# An antibody Fv against ribosomal protein S17e

A tyrosine in a loop just beyond a helix lay at the heart of this site, surrounded by aliphatic side chains and a charged rim. It belonged to the target, 30S ribosomal protein S17e from Candidatus Parvarchaeota. All structures and binding effects here were computed, and confirming them would take experiments.

Target sequence: MGRIRGKEIRNATIEVLKTYKGLFTDDFENNKEALSGIITAQKRTRNKIAGFITKLAKSKSIEAFIIEHSSK

Starting Fv: VH: QVQLVQSGGEVKKPGASVKVSCKASGYNSTKIPISWVRQAPGQGLEWMGWIFISLGRTNYEQKFQGRVTMTTDTSTGTAYMELRSLTSDDTAVYYCARDYLELRGGDVGYITDVWGQGTTVTVSS VL: DIQLTQSPDSLAVSLGERATINCKSSQSLLLNQNLENSLAWYQQKPGQPPKLLIYWASTRASGVPDRFSGSGSGTDFTLTISSLQAEDVAVYYCQQGYDGVLTFGGGTKVDIK

Structure prediction before any mutation:
């Protein structure tokens, strides 16, 4: 039962986006809803991931973000 | 806690379509991704794609693009998989399965833990 | 796409003896942050759907007997049944879901010798 740090939120976001590329939109509530069904994590952690995804989607940066962070 | 119940078996002729249903029940059942996986007689497991029930979003495996359509009825928690232009190669048991992600630190694991009972589709001329 | 190759295709093992099944991935399944591997093992008995045995390469699913264990990292993974029981006659599959594309191994049929 540990806290996820900011680096861990970024890395989890990368993997979620790679796994479910077409699931997310620029609507925070939509993204929150999607994550509530697909990831086992605390609500606070899910909301941080949803917020990050929403920000990337609003700036049309999801694909670029995935490519930029897909190195091993 | 999640249970998946599928529609009954079907016999089809080549060129026809089949639509298999998968009803999800239990906690949070309308907000889950469902994978469709088939198994031809004596063969292994072949993933066809996934659908997210509450949002109707899909991702199809390349082999099935153009022939498969996955849909949902969110009011009943039911996912559907329709496969068109059937050939004898499509004879298989079709399964639905629940997927989810688990966090361990910054790593994300992909887990498929609940399977429907299977729907046998037989395509014969 | 990632390919999973299982070996052997089949094996026969005496009751109470060890069964060993291998799965090799065409790419490393090692995750960057905690050195975890996202690989699962399934058991499928005749006439039944697959049942999850192992996930995260080595974590037993709820209700799975201690005789089942998973090991390995990177590209090479092993499922071990330490003392084969009659109810363990089944086909075993490894599976990965990297990038949301599920890939299954070809299966290993385990029979009693």

Numbering is sequential along each chain. Antibody residues are marked heavy or light, and all others are the target's.

At the start, that tyrosine, Y20, touched heavy P33, heavy W50 and heavy L101, while heavy F52 rested against L23, A34 and I38. A script made each mutant from the best design so far, called the template.

## Heavy F52→D + heavy L103→R + light G100→S

These changes were predicted to weaken binding greatly. In the template, heavy F52 covered a nonpolar patch, heavy L103 lay against I4, I39 and A41, and light G100 grazed T19. Putting charges on two hydrophobic surfaces was probably costly, but the mutant had no reliable pose to inspect.

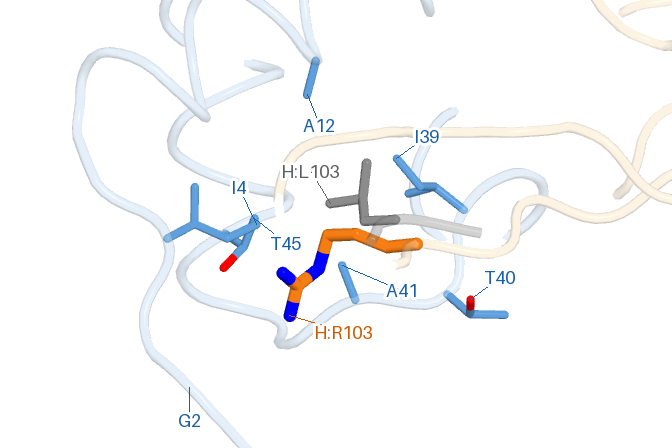
Heavy L103→R is laid onto the template's pose near target I4, I39 and A41, with the old side chain gray, the new one orange and target residues blue. Throughout, dashed lines are the polar contacts of just the one model drawn; some don't hold up in repeat predictions, and the text doesn't count them.

## Heavy R57→V + heavy L101→Y + heavy G106→T

This mutant was predicted to weaken binding, and it could not be placed with confidence. Heavy R57 had hydrogen-bonded to the backbone of G22 and L23, which a valine side chain cannot do. In CDR-H3, heavy L101 had nestled among V16, Y20 and I39, and heavy G106 had skimmed E8, N11 and A12. Lost bonds or added bulk may have been responsible.

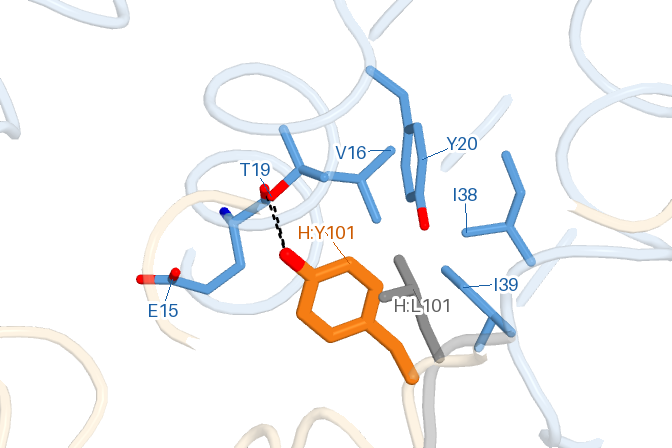
Heavy L101→Y is shown among target V16, Y20, I38 and I39.

## Heavy F52→Y

Tyrosine at this CDR-H2 position was predicted to strengthen binding, and the mutant became the template. The ring kept its contacts with L23, A34 and I38, while hydrogen bonds formed to the backbone of E33 and A34. Adding a hydroxyl without giving up any packing apparently outweighed the loss of a salt bridge between heavy K31 and E33.

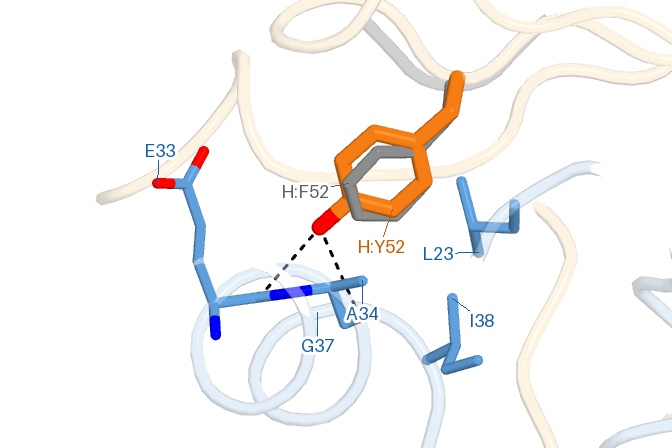
Heavy F52→Y is shown with target L23, E33, A34, G37 and I38.

## Light L30→Y

Light L30→Y was predicted to weaken binding sharply. Neither side chain at this CDR-L1 position made lasting contact with the target. Elsewhere, heavy G106 and light Q33 let go of N11, and light D99 lost a salt bridge to K18, suggesting an indirect effect through the loops.

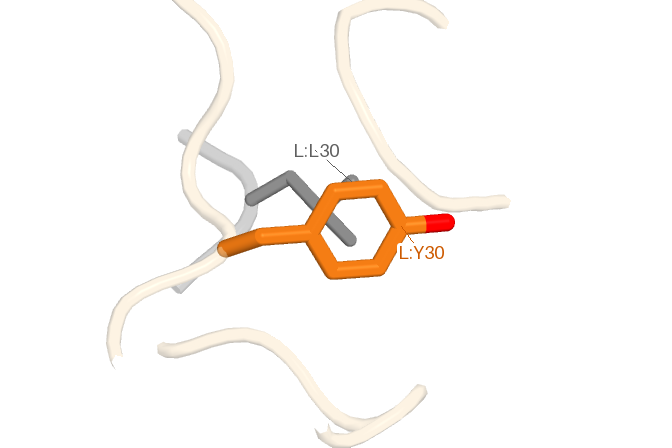
Light L30→Y is shown with no target residue near enough to draw.

## Heavy K31→D

Reversing this CDR-H1 charge was predicted to weaken binding substantially. The lysine had leaned on E33, whereas aspartate set one carboxylate close to another. Repulsion was the likely cause.

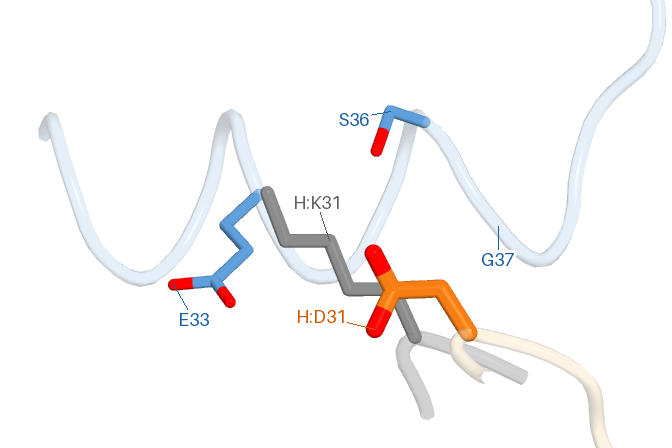
Heavy K31→D appears beside target E33, S36 and G37.

## Heavy V108→L + light N32→H + light D99→A

Together, these changes were predicted to weaken binding greatly. Heavy L108 met A12 and E15 as valine had, and light H32 traded a faint contact with N11 for one with S71. Light A99 removed a negative charge near E15 but gave up the K18 salt bridge. Heavy L103 also came away from A12 and I39, and although some polar contacts formed elsewhere, they apparently did not compensate. No single change could be blamed.

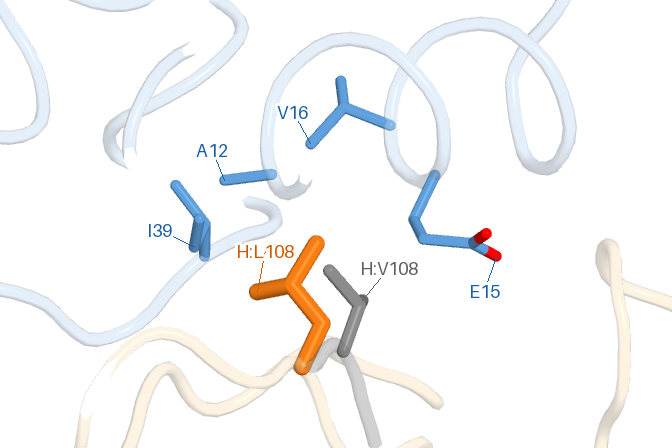
Heavy V108→L is drawn with target A12, E15, V16 and I39.

## Light Q33→P

Proline here left predicted binding about the same, so the template stood. The glutamine had rested on N11, which proline only brushed. A new backbone hydrogen bond from light N32 to N11 may have made up the difference.

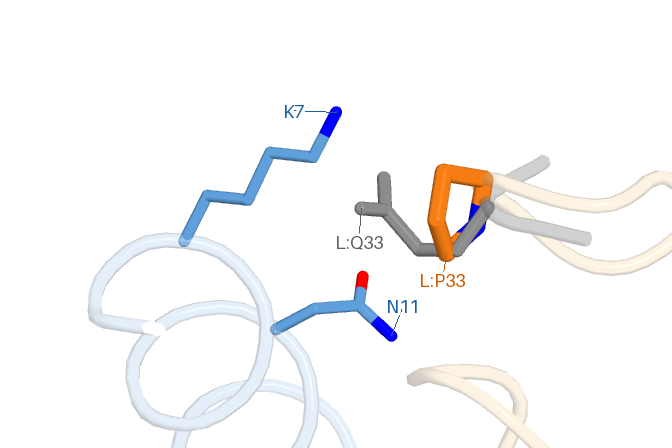
Light Q33→P appears near target K7 and N11.

## Light N32→D

Light N32→D made little difference to predicted binding and was not kept. The asparagine had scarcely reached N11, and aspartate found no stable partner, so there was probably little to lose.

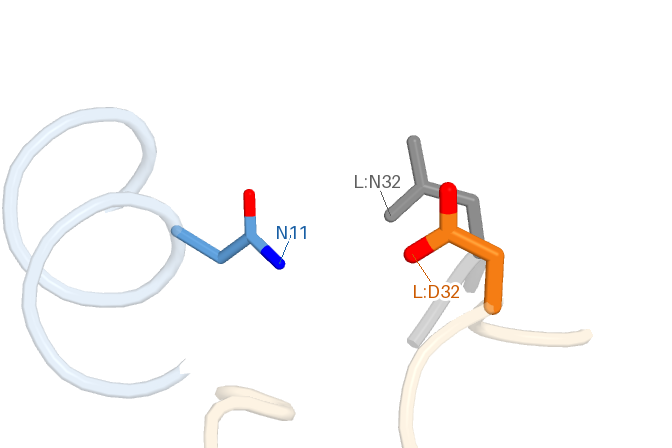
Light N32→D is shown with target N11.

## Heavy D99→V + heavy L101→P + light Y98→H

This combination was predicted to weaken binding severely, and it gave no trustworthy pose. Heavy L101 had paired its backbone with those of I38 and T40, an arrangement that proline, lacking an amide hydrogen, could disrupt. The other changes may also have mattered, since light Y98 had hydrogen-bonded to K18 and heavy D99 had grazed Y20.

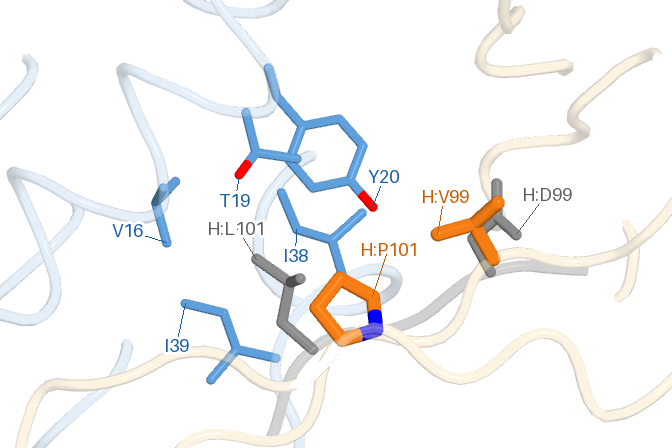
Heavy L101→P + heavy D99→V are drawn with target V16, T19, Y20, I38 and I39.

## Heavy G105→L

Replacing this CDR-H3 glycine was predicted to weaken binding. Leucine only skimmed E8, as glycine had, while heavy L103 lost contact with A12 and heavy G106 lost its backbone hydrogen bond to N11. The loop may have relied on glycine's conformational freedom.

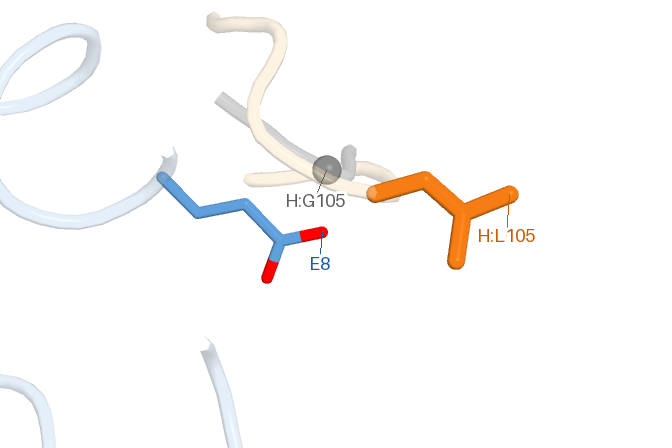
Heavy G105→L appears next to target E8.

## Heavy P33→L + light L30→Y + light G97→K

These changes were predicted to strengthen binding greatly, and all three entered the template. Heavy L33 lay against Y20 and I38, as proline had. In CDR-L3, where glycine had made no lasting contact, light K97 reached T19 and hydrogen-bonded to Y20, a role suited to its long chain and polar tip. Heavy Y52 gained packing and a backbone hydrogen bond at G37, and heavy L55 met E33, while contacts with N11 and A12 were lost.

Light Y30 still had no stable target contact. Because it had been unfavorable alone, the gain plausibly came from one or both of its companions, though neither was tested separately.

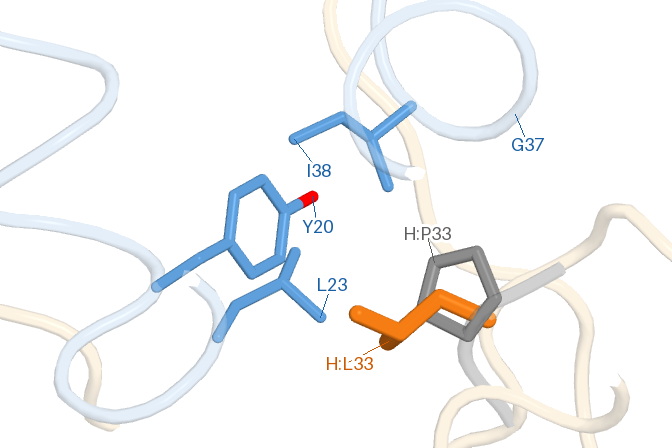
Heavy P33→L is shown with target Y20, L23, G37 and I38.

## Heavy R57→G + heavy L101→F + heavy G105→Y

Against the new template, this mutant was predicted to weaken binding considerably. Heavy G57 lost arginine's hydrogen bond to N30 and most of its contact with L23. Heavy F101 kept leucine's contacts and added E15 and T19, while heavy Y105 found no partner. K21 lost both a backbone hydrogen bond with heavy N59 and a salt bridge with light D99. The ring's wider reach therefore did not ensure a better interface.

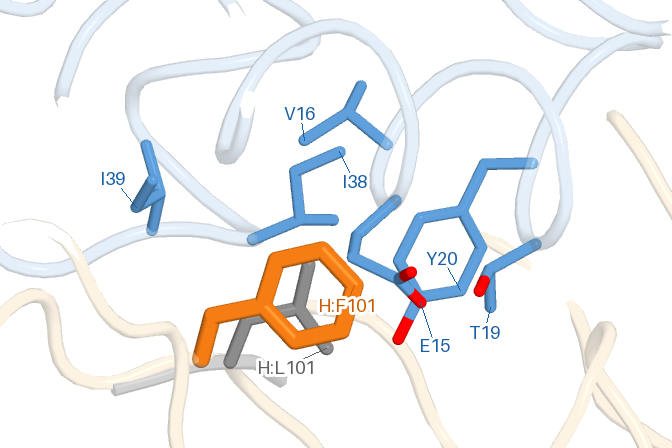
Heavy L101→F is drawn among target E15, V16, T19, Y20 and I39.

## Heavy Y52→V

Heavy Y52→V was predicted to weaken binding greatly. Valine reached only L23, giving up the packing against A34, G37 and I38 and all of tyrosine's hydrogen bonds to the target backbone. A short nonpolar side chain apparently could not span this patch, and new hydrogen bonds to S36 and T19 elsewhere did not rescue it.

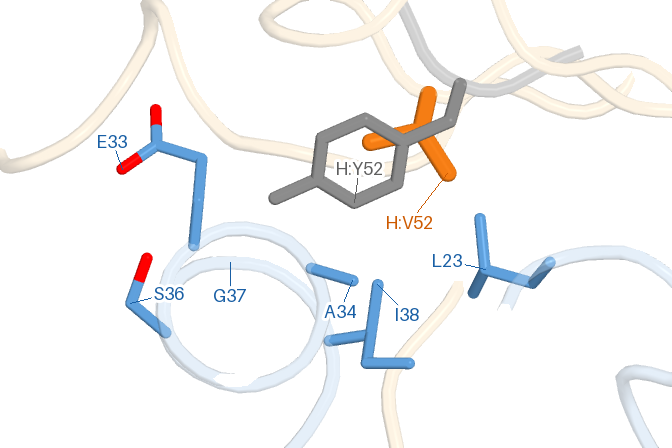
Heavy Y52→V appears with target L23, E33, A34, G37 and I38.

## Heavy Y52→S + heavy L103→I + light G100→Y

A large weakening of binding was predicted for this set. Heavy S52 retained a hydroxyl but merely brushed L23, and heavy I103 kept I39 while losing A41. Light Y100 settled against K18 and K21, where glycine had hardly met the target, but light D99 lost its K21 salt bridge. Given the valine mutant, removing the heavy Y52 ring probably contributed.

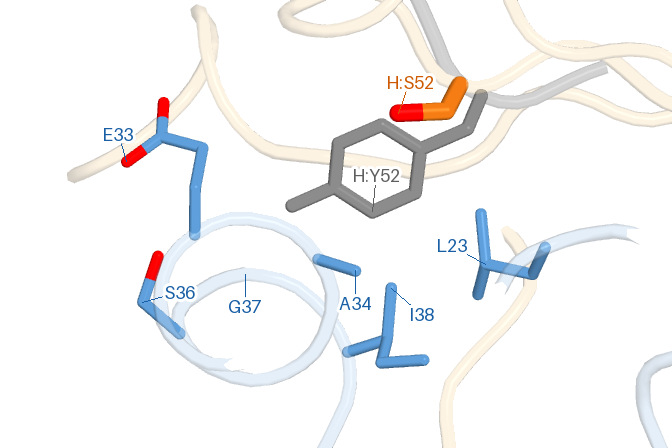
Heavy Y52→S is shown facing target L23, E33, A34, G37 and I38.

## Heavy L55→Q

Glutamine at this CDR-H2 position was predicted to weaken binding sharply. It hydrogen-bonded to N30 but abandoned leucine's packing against E33 and A34. Heavy S54 also lost its hydrogen bond to E33, and both polar links to K21 disappeared. The new bond seemed a poor exchange for a snug nonpolar fit.

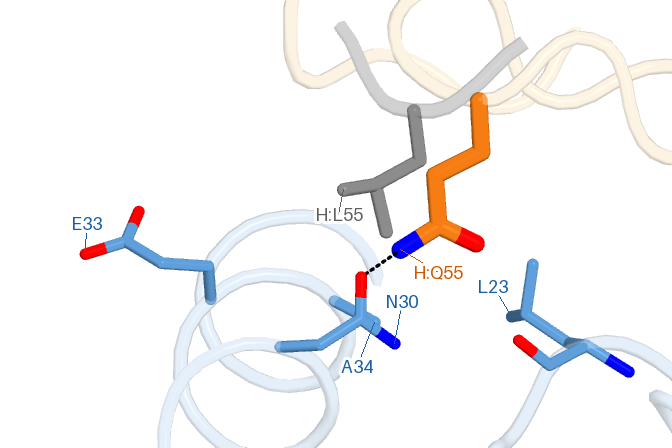
Heavy L55→Q is drawn with target L23, N30, E33 and A34.

## Heavy L55→H + heavy R57→V + light Y30→H

This trio was predicted to weaken binding substantially. Heavy H55 touched L23 and A34 and hydrogen-bonded to N30, while heavy V57 kept L23 but lost N30. Light H30 just reached K72. E33 lost its contact with heavy L55 and its hydrogen bonds with heavy Y52 and heavy S54. As with glutamine, a looser hold on E33 may have been part of the cost.

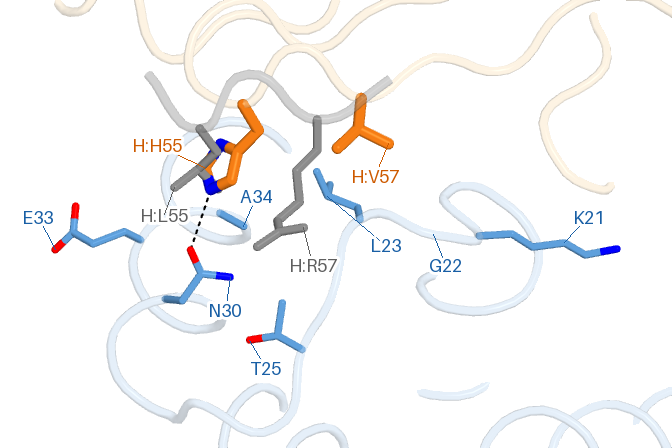
Heavy L55→H + heavy R57→V appear near target L23, N30, E33 and A34.

## Heavy Y110→N

Heavy Y110→N left predicted binding essentially unchanged and was not carried forward. Asparagine lost tyrosine's hydrogen bond to E15 and its contact with T19. Heavy L101 picked up T19, which may have offset the loss.

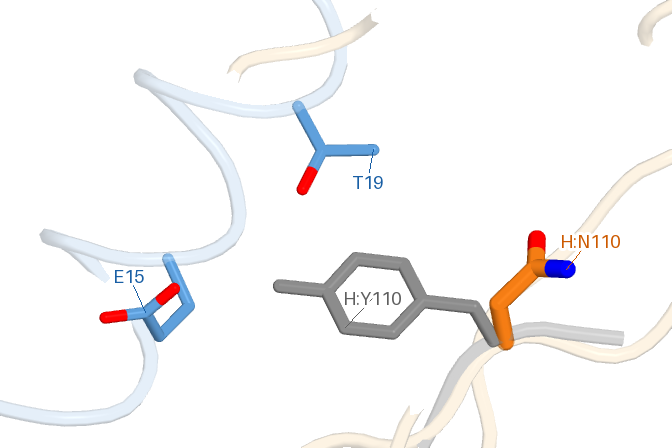
Heavy Y110→N is shown beside target E15 and T19.

## Heavy P33→L + heavy F52→Y + light L30→Y + light G97→K

The best design overall carried these four changes, which together were predicted to strengthen binding greatly over the start. Its interface was modelled with confidence.

Final Fv: VH: QVQLVQSGGEVKKPGASVKVSCKASGYNSTKILISWVRQAPGQGLEWMGWIYISLGRTNYEQKFQGRVTMTTDTSTGTAYMELRSLTSDDTAVYYCARDYLELRGGDVGYITDVWGQGTTVTVSS VL: DIQLTQSPDSLAVSLGERATINCKSSQSLYLNQNLENSLAWYQQKPGQPPKLLIYWASTRASGVPDRFSGSGSGTDFTLTISSLQAEDVAVYYCQQKYDGVLTFGGGTKVDIK

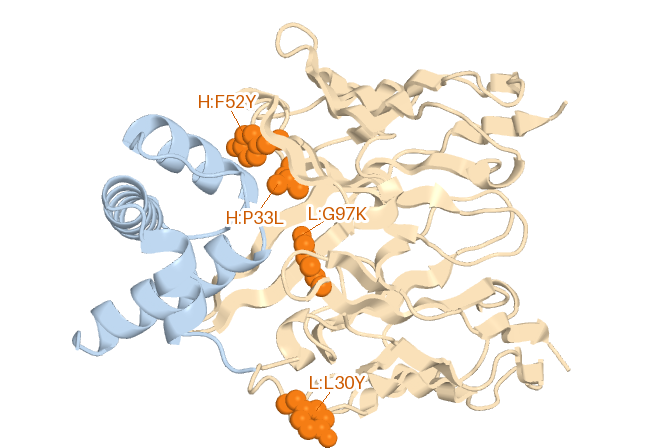
The whole complex is shown with the target pale blue, the Fv pale orange and the side chains that differ from the start as orange spheres.

## What this target wanted from a binder

The predictions favored hydrophobic cover over Y20, L23, I38 and I39, edged with hydrogen bonds. The clearest preference was at heavy 52, where tyrosine supplied both a ring for packing and a hydroxyl for the target backbone. Near E33, heavy 55 favored leucine over glutamine, and heavy 31 favored lysine over aspartate.

Leucine at heavy 33 and lysine at light 97 flanked Y20, though their support came only from a combined mutant. Heavy L101 and heavy L103 covered I39, with heavy L101 also pairing with the target backbone. Heavy R57 reached N30, and light D99 paired with K21. These four were replaced only alongside other changes, so their individual needs remained less certain. Light 32, light 33 and heavy 110 tolerated the single changes tried.

The predictions argued against an acid beside E33, a small side chain at heavy 52, a polar one at heavy 55 and bulk at heavy 105. More tentatively, they disfavored charges on the nonpolar patches and proline at heavy 101.